# Side-chain changes in a nanobody against the regulatory protein ArsR

The target was the regulatory protein ArsR from endosymbiont GvMRE of Glomus versiforme, possibly just one domain of it. The nanobody's site combined helical surface with neighbouring strands and loops.

Target sequence: MRQFIFRYDPQESLEKLRKDVKHAIRTKEKQVEPRNLIVTNDIRVFYQVVNENRLELFACLKDKQPANLQKLSQLLHRDQKEVERDVQSLVDLGIVKLKKQGQEIKPIALYEKIVFDFGANKVKEQERLITSSLGA

Starting nanobody: DVQLQASGGGSVQAGGSLRLSCVASQNISDFFSLGWYRQVPGSQRERVALILNDIPLYAGSVEGRFTISRDNAKNSIYLQMNNLKPEDSAVYYCRAADFDNYWGQGTQVTVSS

Predicted complex (target, then binder):
Amino acid sequence: MRQFIFRYDPQESLEKLRKDVKHAIRTKEKQVEPRNLIVTNDIRVFYQVVNENRLELFACLKDKQPANLQKLSQLLHRDQKEVERDVQSLVDLGIVKLKKQGQEIKPIALYEKIVFDFGANKVKEQERLITSSLGA
Amino acid sequence: DVQLQASGGGSVQAGGSLRLSCVASQNISDFFSLGWYRQVPGSQRERVALILNDIPLYAGSVEGRFTISRDNAKNSIYLQMNNLKPEDSAVYYCRAADFDNYWGQGTQVTVSS
């Protein structure tokens, strides 16, 4: 599997658990907990966590495969400390890994695609949009 | 030099709940990444839950069962773990990061069937 999935699930965990059990019983398939999935109930993941700088960085890793963080920073024309923070954030998410190659530490993109999965529950998203216009 | 102290582990039967706590020696609002990781002996430490840019994020394996939270006034990070399964048994570590990474000492969670 060559895709990383951000799933927005605005409802609490109970509905997700009930759905998964119902599906497994009906299909008799085992529940698999994929490592390429991260879940949140906060829609801001799609622009605060997965932001322009991090997406450009990810694209650069795919395209240029730089040997180290310094080279990456030079390619992006960005401050090295800011790039290191973004790389570490992507490592924490499991989207990037750091690999030692000789004396260098190379950032490596682990996936071909980053997918935004909005799920089935649109009610909480509509409620959040209304609430966000008032206070967020 | 940041110190993190994790607590709240213990033994519980499947279906049960535990709440993990992690107290930091500095203001946790200074960190861009706060999280809980777990490790079974002989395996790599794996991500369980994060707060990244103030957004809570979860591994698929704990979705709907675990909730990460923070209390800036108490310099604390929490992991509420509900509907625990035997496969959740591990040592749980809290982590805080800015440009440097800081890890807690871990707290054991054991879930029996």
């Amino acid at each position: 599997m060559r895709q990383f999935i951000f799933r927005y699930d605005p409802q609490e965990s109970l509905e997700k658990l009930r759905k998964d059990v119902k599906h497994a019983i009906r299909t008799k398939e085992k529940q698999v907990e994929p490592r390429n999935l991260i879940v949140t109930n906060d829609i801001r993941v799609f622009y605060q966590v997965v932001n322009e700088n991090r997406l450009e960085l990810f694209a650069c890793l795919k395209d240029k495969q730089p040997a180290n963080l310094q080279k990456l920073s030079q390619l992006l024309h960005r401050d090295q400390k800011e790039v290191e923070r973004d790389v570490q954030s992507l490592v924490d998410l499991g989207i990037v890994k750091l690999k030692k190659q000789g004396q260098e530490i190379k950032p490596i993109a682990l996936y071909e695609k980053i997918v935004f999965d909005f799920g089935a529950n649109k009610v909480k998203e509509q409620e959040r949009l209304i609430t966000s216009s008032l206070g967020a | 030099d940041v110190q993190l102290q994790a607590s709240g582990g213990g033994s519980v039967q499947a279906g049960g709940s535990l709440r993990l706590s992690c107290v930091a020696s500095q203001n946790i609002s200074d960190f861009f990444s706060l999280g809980w990781y777990r490790q079974v002996p002989g395996s790599q430490r794996e991500r369980v839950a994060l707060i990244l840019n103030d957004i809570p994020l979860y591994a698929g394996s704990v979705e709907g069962r675990f909730t990460i939270s923070r209390d800036n006034a108490k310099n604390s990070i929490y992991l509420q773990m509900n509907n625990l399964k035997p496969e959740d048994s591990a040592v749980y570590y809290c982590r805080a990061a800015d440009f440097d990474n800081y890890w807690g000492q871990g707290t054991q969670v054991t879930v029996s069937s």

Every structure and outcome here was computed, and none was measured. Numbering runs sequentially along each chain, not by an antibody scheme. Each mutant was built on, and compared with, the current lead.

## p.Pro56Thr + p.Asn101Gln

Pro56 in CDR2 made a backbone hydrogen bond to target Thr40, and Asn101 in CDR3 grazed target Gln88. The mutant ranked far lower, with no reliable placement on the target. Losing proline's rigidity may have loosened CDR2, but this pair alone could not assign the blame.

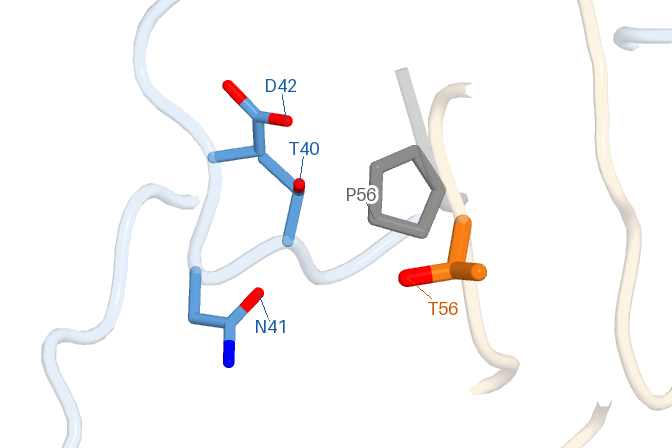
p.Pro56Thr beside target Thr40, Asn41 and Asp42, with the old side chain gray, the new one orange and target residues blue. The close-ups each come from a single predicted structure, whose polar contacts are dashed; only those that persist from model to model count as bonds in the text.

## p.Leu52Trp

Leu52 in CDR2 rested against target Ser89 and Leu93. Tryptophan ranked far lower and gave no trustworthy complex. Its large ring probably did not fit between the target's helices.

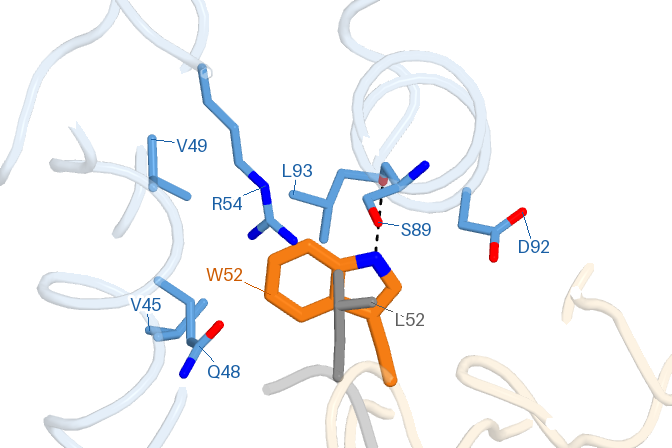
p.Leu52Trp among target Val49, Arg54, Ser89 and Leu93.

## p.Tyr58Asn + p.Ala59Thr

In CDR2, Tyr58 paired backbone to backbone with target Val39, while Ala59 had no consistent partner. This mutant ranked lower. Asn58 kept the pairing and hydrogen-bonded to target Glu12, and Thr59 brushed target Leu17 and Leu37. The pose moved, however: binder Arg47 reached the backbone of target Asp92 but left Ile38, and binder Pro56 and Leu57 lost target Thr40. Either change could have been responsible.

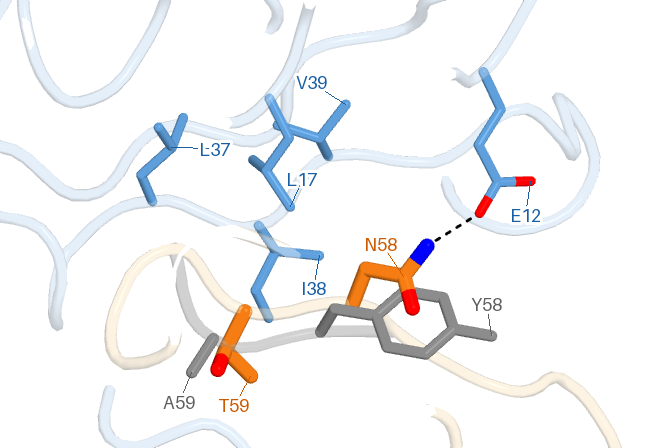
p.Tyr58Asn + p.Ala59Thr near target Glu12, Leu17, Leu37 and Val39.

## p.Asn53Ser

Asn53 in CDR2 hydrogen-bonded to target Arg54. With serine the design ranked lower, and its position became uncertain. The shorter side chain may have been unable to reach that partner.

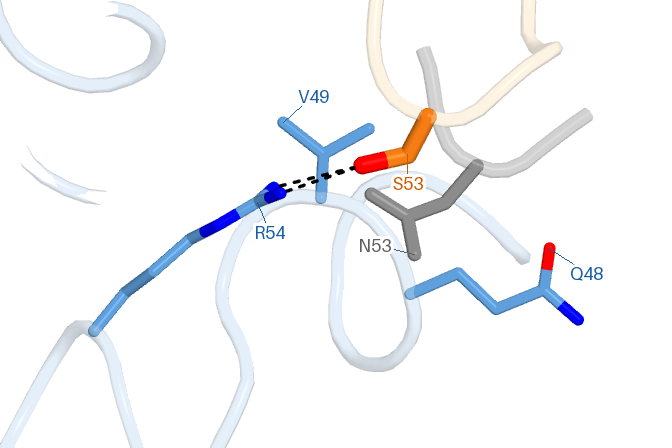
p.Asn53Ser with target Gln48, Val49 and Arg54.

## p.Tyr58Arg

Tyr58, the backbone partner of target Val39, became arginine, and the mutant ranked lower. Arg58 kept the pairing and formed a salt bridge with target Glu12, but binder Ser61 lost target Glu33, and binder Glu63 moved away from target Val39 and Asp9. The new charge pair apparently did not make up for disturbing the adjacent framework.

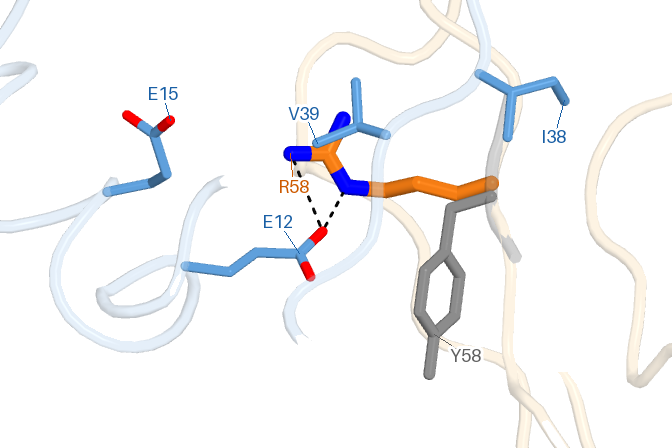
p.Tyr58Arg near target Glu12, Glu15, Ile38 and Val39.

## p.Phe32Tyr

Phe32 in CDR1 lay against target Arg85 and Gln88. Tyrosine ranked about level with the current lead. It touched the same residues, so the added hydroxyl seemed to contribute little.

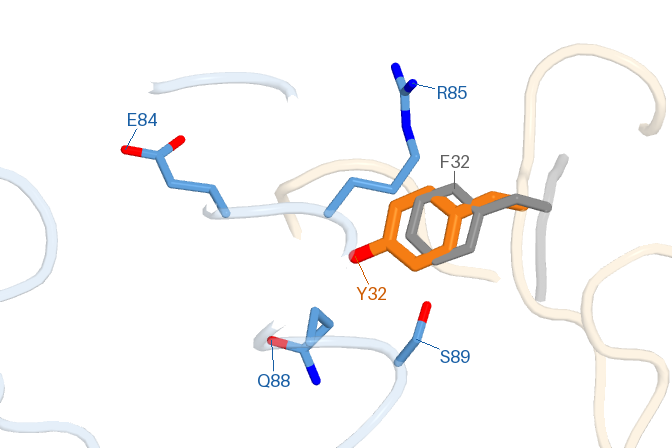
p.Phe32Tyr beside target Arg85 and Gln88.

## p.Leu52Ala

Here Leu52, in contact with target Ser89 and Leu93, was cut back to alanine. The result ranked far lower, without a dependable binding arrangement. A methyl group likely left the hydrophobic space unfilled.

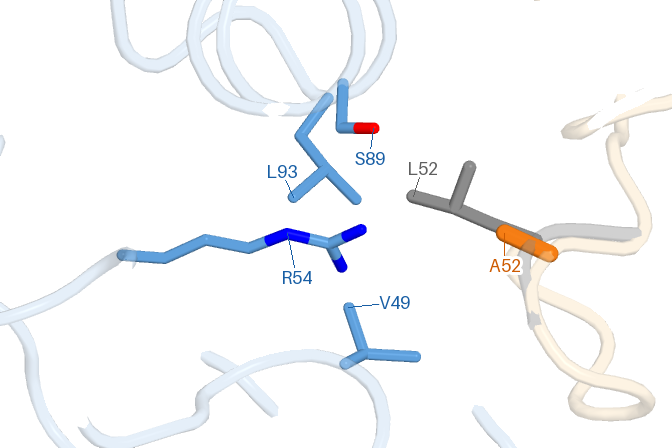
p.Leu52Ala overlaid on the earlier pose, with target Val49, Ser89 and Leu93.

## p.Ile55Gln + p.Asn101Gln

Ile55 in CDR2 sat against target Asp42, Arg44, Val45 and Val49, while Asn101 skimmed target Gln88. The pair ranked far lower and could not be placed convincingly. A polar amide would be a poor match for those valines, though the change at 101 remained a possible cause.

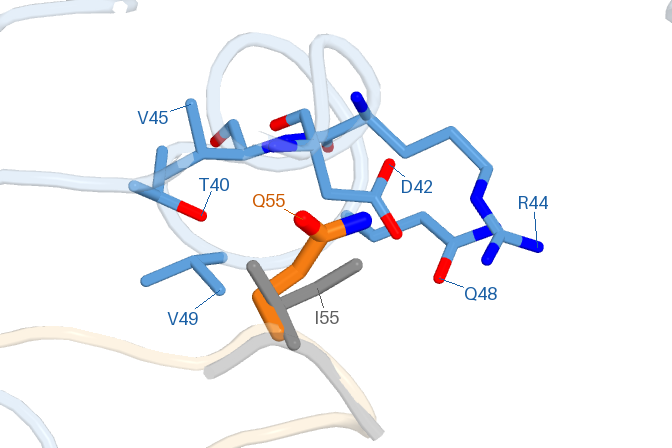
p.Ile55Gln overlaid on the earlier pose, with target Asp42, Arg44, Val45 and Val49.

## p.Leu52Val

Valine replaced Leu52 next to target Ser89 and Leu93. It ranked far lower, and no credible pose emerged. Hydrophobicity alone was evidently insufficient, since valine is just one carbon smaller.

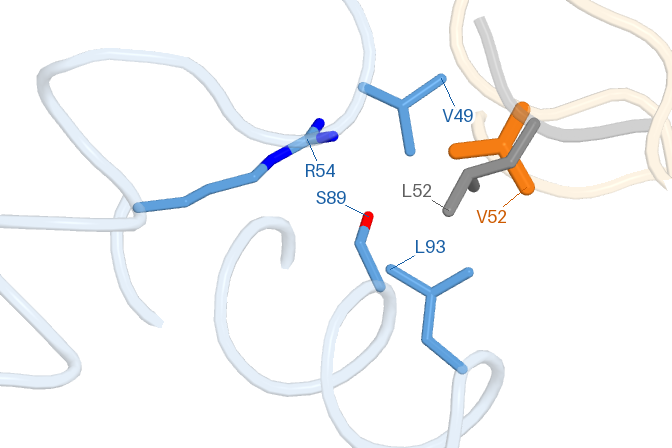
p.Leu52Val near target Val49, Ser89 and Leu93.

## p.Asn101Gln

Asn101, with its faint contact to target Gln88, was now changed alone. The mutant ranked higher and became the current lead. Gln101 had no lasting target partner, so the contacts did not explain the gain. The result did point to p.Pro56Thr and p.Ile55Gln as the likely culprits in the earlier pairs.

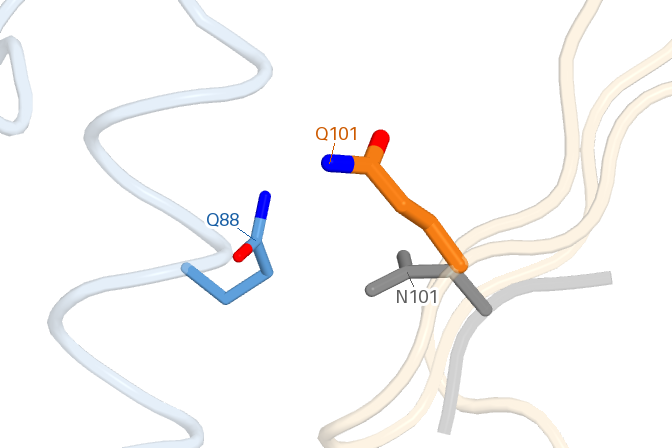
p.Asn101Gln beside target Gln88.

## p.Leu52Ile

Leu52, still against target Ser89 and Leu93, became its isomer. The ranking was essentially unchanged, and the change was not kept. Ile52 touched target Val49 and Leu93, binder Leu50 also reached Leu93, and binder Arg47 gained target Phe4 and the Arg35 backbone. Matching leucine's volume and hydrophobicity seemed to be enough.

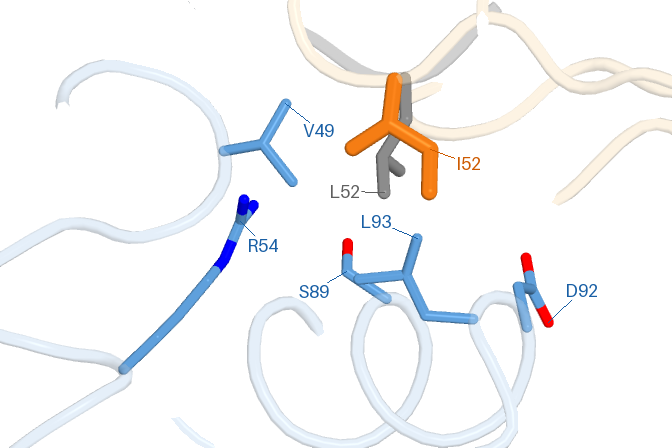
p.Leu52Ile among target Val49, Ser89 and Leu93.

## p.Leu52Gln

Glutamine took over from Leu52 at target Ser89 and Leu93. It ranked far lower, leaving the complex ill defined. Its size is similar, so the cost of burying a polar amide was the likely problem.

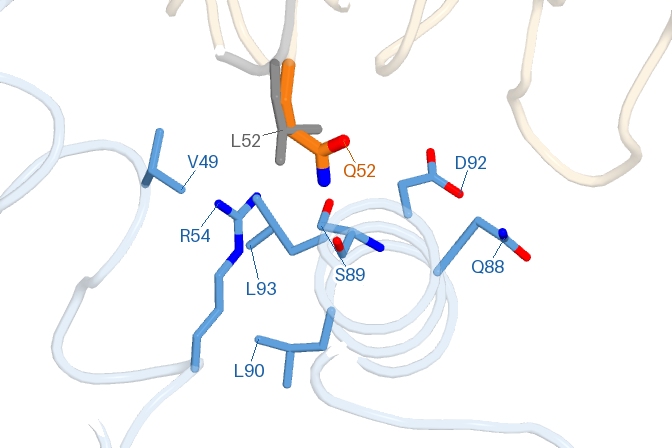
p.Leu52Gln overlaid on the earlier pose, with target Val49, Ser89, Leu90 and Leu93.

## p.Ala59Val + p.Phe99Tyr

Ala59 lightly touched target Glu33, and Phe99 in CDR3 leaned on target Lys81. Together the changes ranked lower. Val59 pressed against Glu33 and Tyr99 stayed on Lys81, but the nanobody shifted. Binder Leu52 gained target Gln48, while binder Asn53 lost target Arg54 and binder Ile55 lost target Asp42. Both mutants with a branched residue at 59 had moved the pose, which was suggestive, although neither isolated that change.

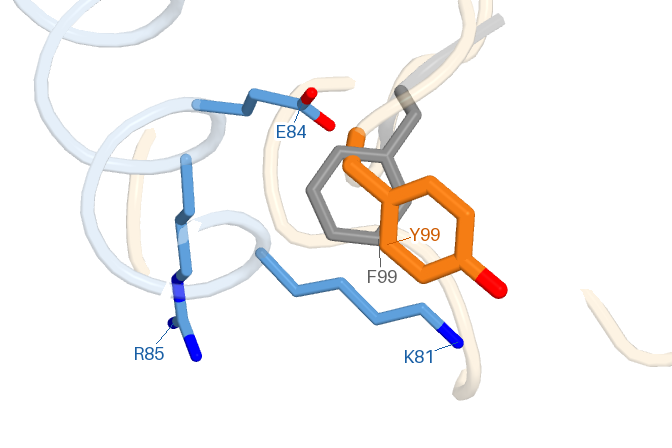
p.Phe99Tyr near target Lys81, Glu84 and Arg85.

## p.Leu52Ile + p.Ile55Leu

Leu52 contacted target Ser89 and Leu93, and Ile55 covered target Asp42, Arg44, Val45 and Val49. This swap ranked higher, and both changes were carried forward.

Ile52 met target Val49 and Leu93, while Leu55 kept the old partners and added target Gln48. Binder Asn53 gained a hydrogen bond to that glutamine's backbone and binder Leu50 reached target Leu93, though binder Leu57 left target Thr40. Since p.Leu52Ile alone had been neutral, the gain probably came from Leu55 fitting the helix better, alone or together with Ile52.

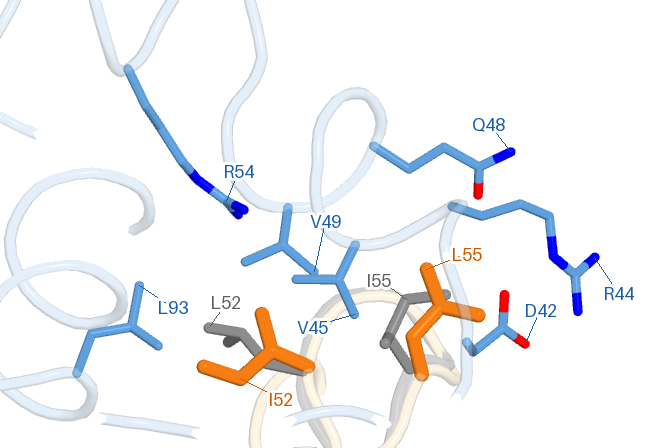
p.Leu52Ile + p.Ile55Leu with target Arg44, Val45, Gln48, Val49 and Leu93.

## p.Ser29Pro

Ser29 in CDR1 had no regular contact with the target. Proline ranked far higher, making this mutant the current lead.

Pro29 did not engage the target either. However, binder Phe31 replaced Phe32 against target Arg85, binder Ala97 met target Gln88, and binder Arg47 traded the backbone of target Arg35 for that of Asp92. Binder Leu55 lost target Asp42. Proline restricts the backbone, so it may have held CDR1 in a shape that suited the target.

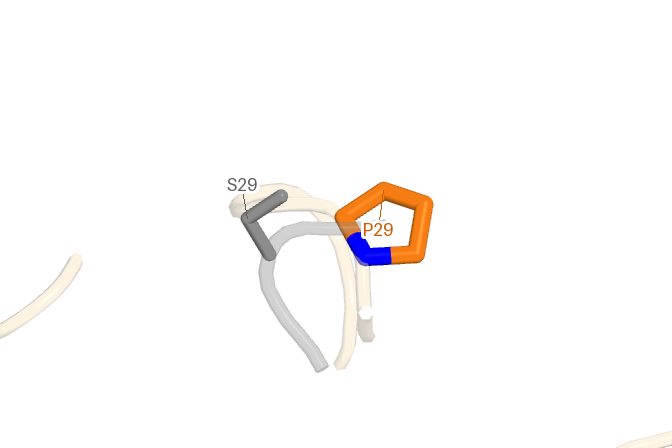
p.Ser29Pro with the old binder laid onto the new pose and no target residue close enough to draw.

## p.Ile52Val + p.Gln101Asp

By now Ile52 touched target Val49, Ser89 and Leu93, and Gln101 hydrogen-bonded to target Gln88. The mutant ranked far lower and had no well-supported pose. Valine at 52 had already fared badly alone and could account for this, so the effect of Asp101 stayed unknown.

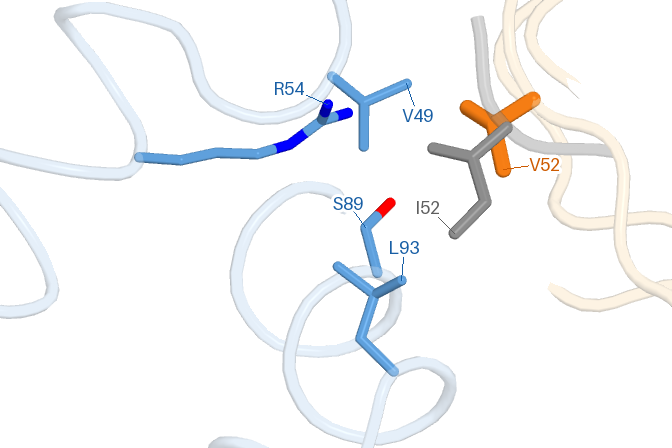
p.Ile52Val overlaid on the earlier pose, with target Val49, Ser89 and Leu93.

## p.Asp98Tyr

Asp98 in CDR3 only just reached target Arg85. Tyrosine ranked far lower. Its ring did lie against Arg85, but binder Leu50, Ile52 and Phe99 lost target Leu93, Ser89 and Leu98, respectively. The bulk may have pushed the interface out of register, and removing a negative charge near the arginine could also have hurt.

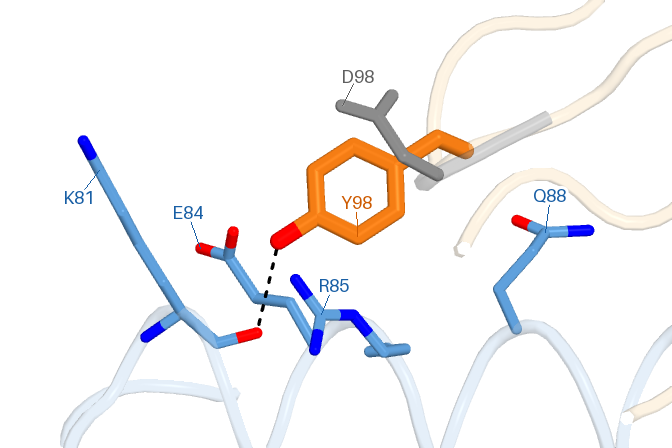
p.Asp98Tyr near target Lys81, Glu84, Arg85 and Gln88.

## p.Phe32Tyr on the Pro29 background

Phe32 no longer had a stable target contact. Tyrosine again ranked about the same and was not kept. It made no consistent contact either, which fitted a position now outside the interface.

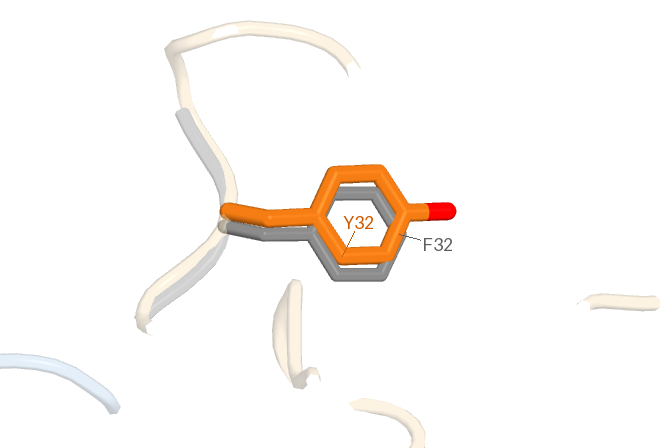
p.Phe32Tyr, with no target residue close enough to draw.

## The resulting design and what ArsR wants

The best design carried p.Ser29Pro + p.Leu52Ile + p.Ile55Leu + p.Asn101Gln. It ranked far higher than the start, with a confidently predicted interface.

Final nanobody: DVQLQASGGGSVQAGGSLRLSCVASQNIPDFFSLGWYRQVPGSQRERVALIINDLPLYAGSVEGRFTISRDNAKNSIYLQMNNLKPEDSAVYYCRAADFDQYWGQGTQVTVSS

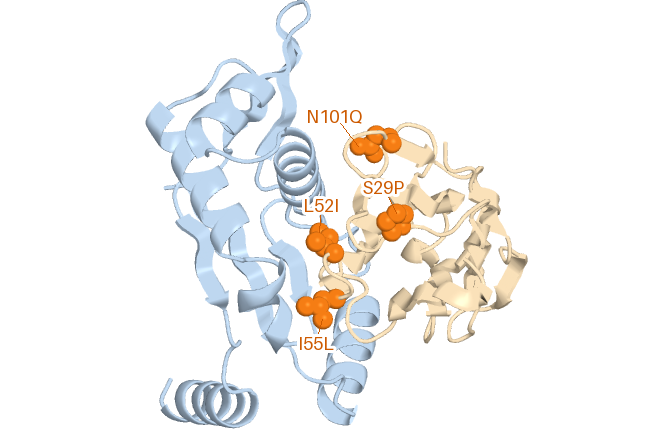
The whole final complex, with the target pale blue, the binder pale orange and side chains that differ from the start as orange spheres.

The predictions favored a hydrophobic CDR2 over target Val45, Val49 and Leu93, supplied by binder Leu50, Ile52, Leu55 and Leu57. Position 52 needed leucine or isoleucine, and 55 did best with leucine. Around them, the models favored keeping Asn53 for target Gln48 and Arg54, and Pro56 and Tyr58 for backbone bonds to target Thr40 and Val39.

Target Asp92 was held by binder Ser33 and a salt bridge from Arg95. Binder Arg47 bonded to the target backbone, and Phe99 lay among target Leu69, Leu98 and Ile105, though none of these positions was varied alone. Proline at binder position 29 and glutamine at 101 were favored, and 32 accepted phenylalanine or tyrosine.

The predictions argued against smaller, much larger or polar residues at 52, serine at 53, arginine at 58 and tyrosine at 98. Less certainly, they disfavored glutamine at 55, threonine at 56 and branching at 59. A new contact at the rim did not pay off when established ones were lost along with it.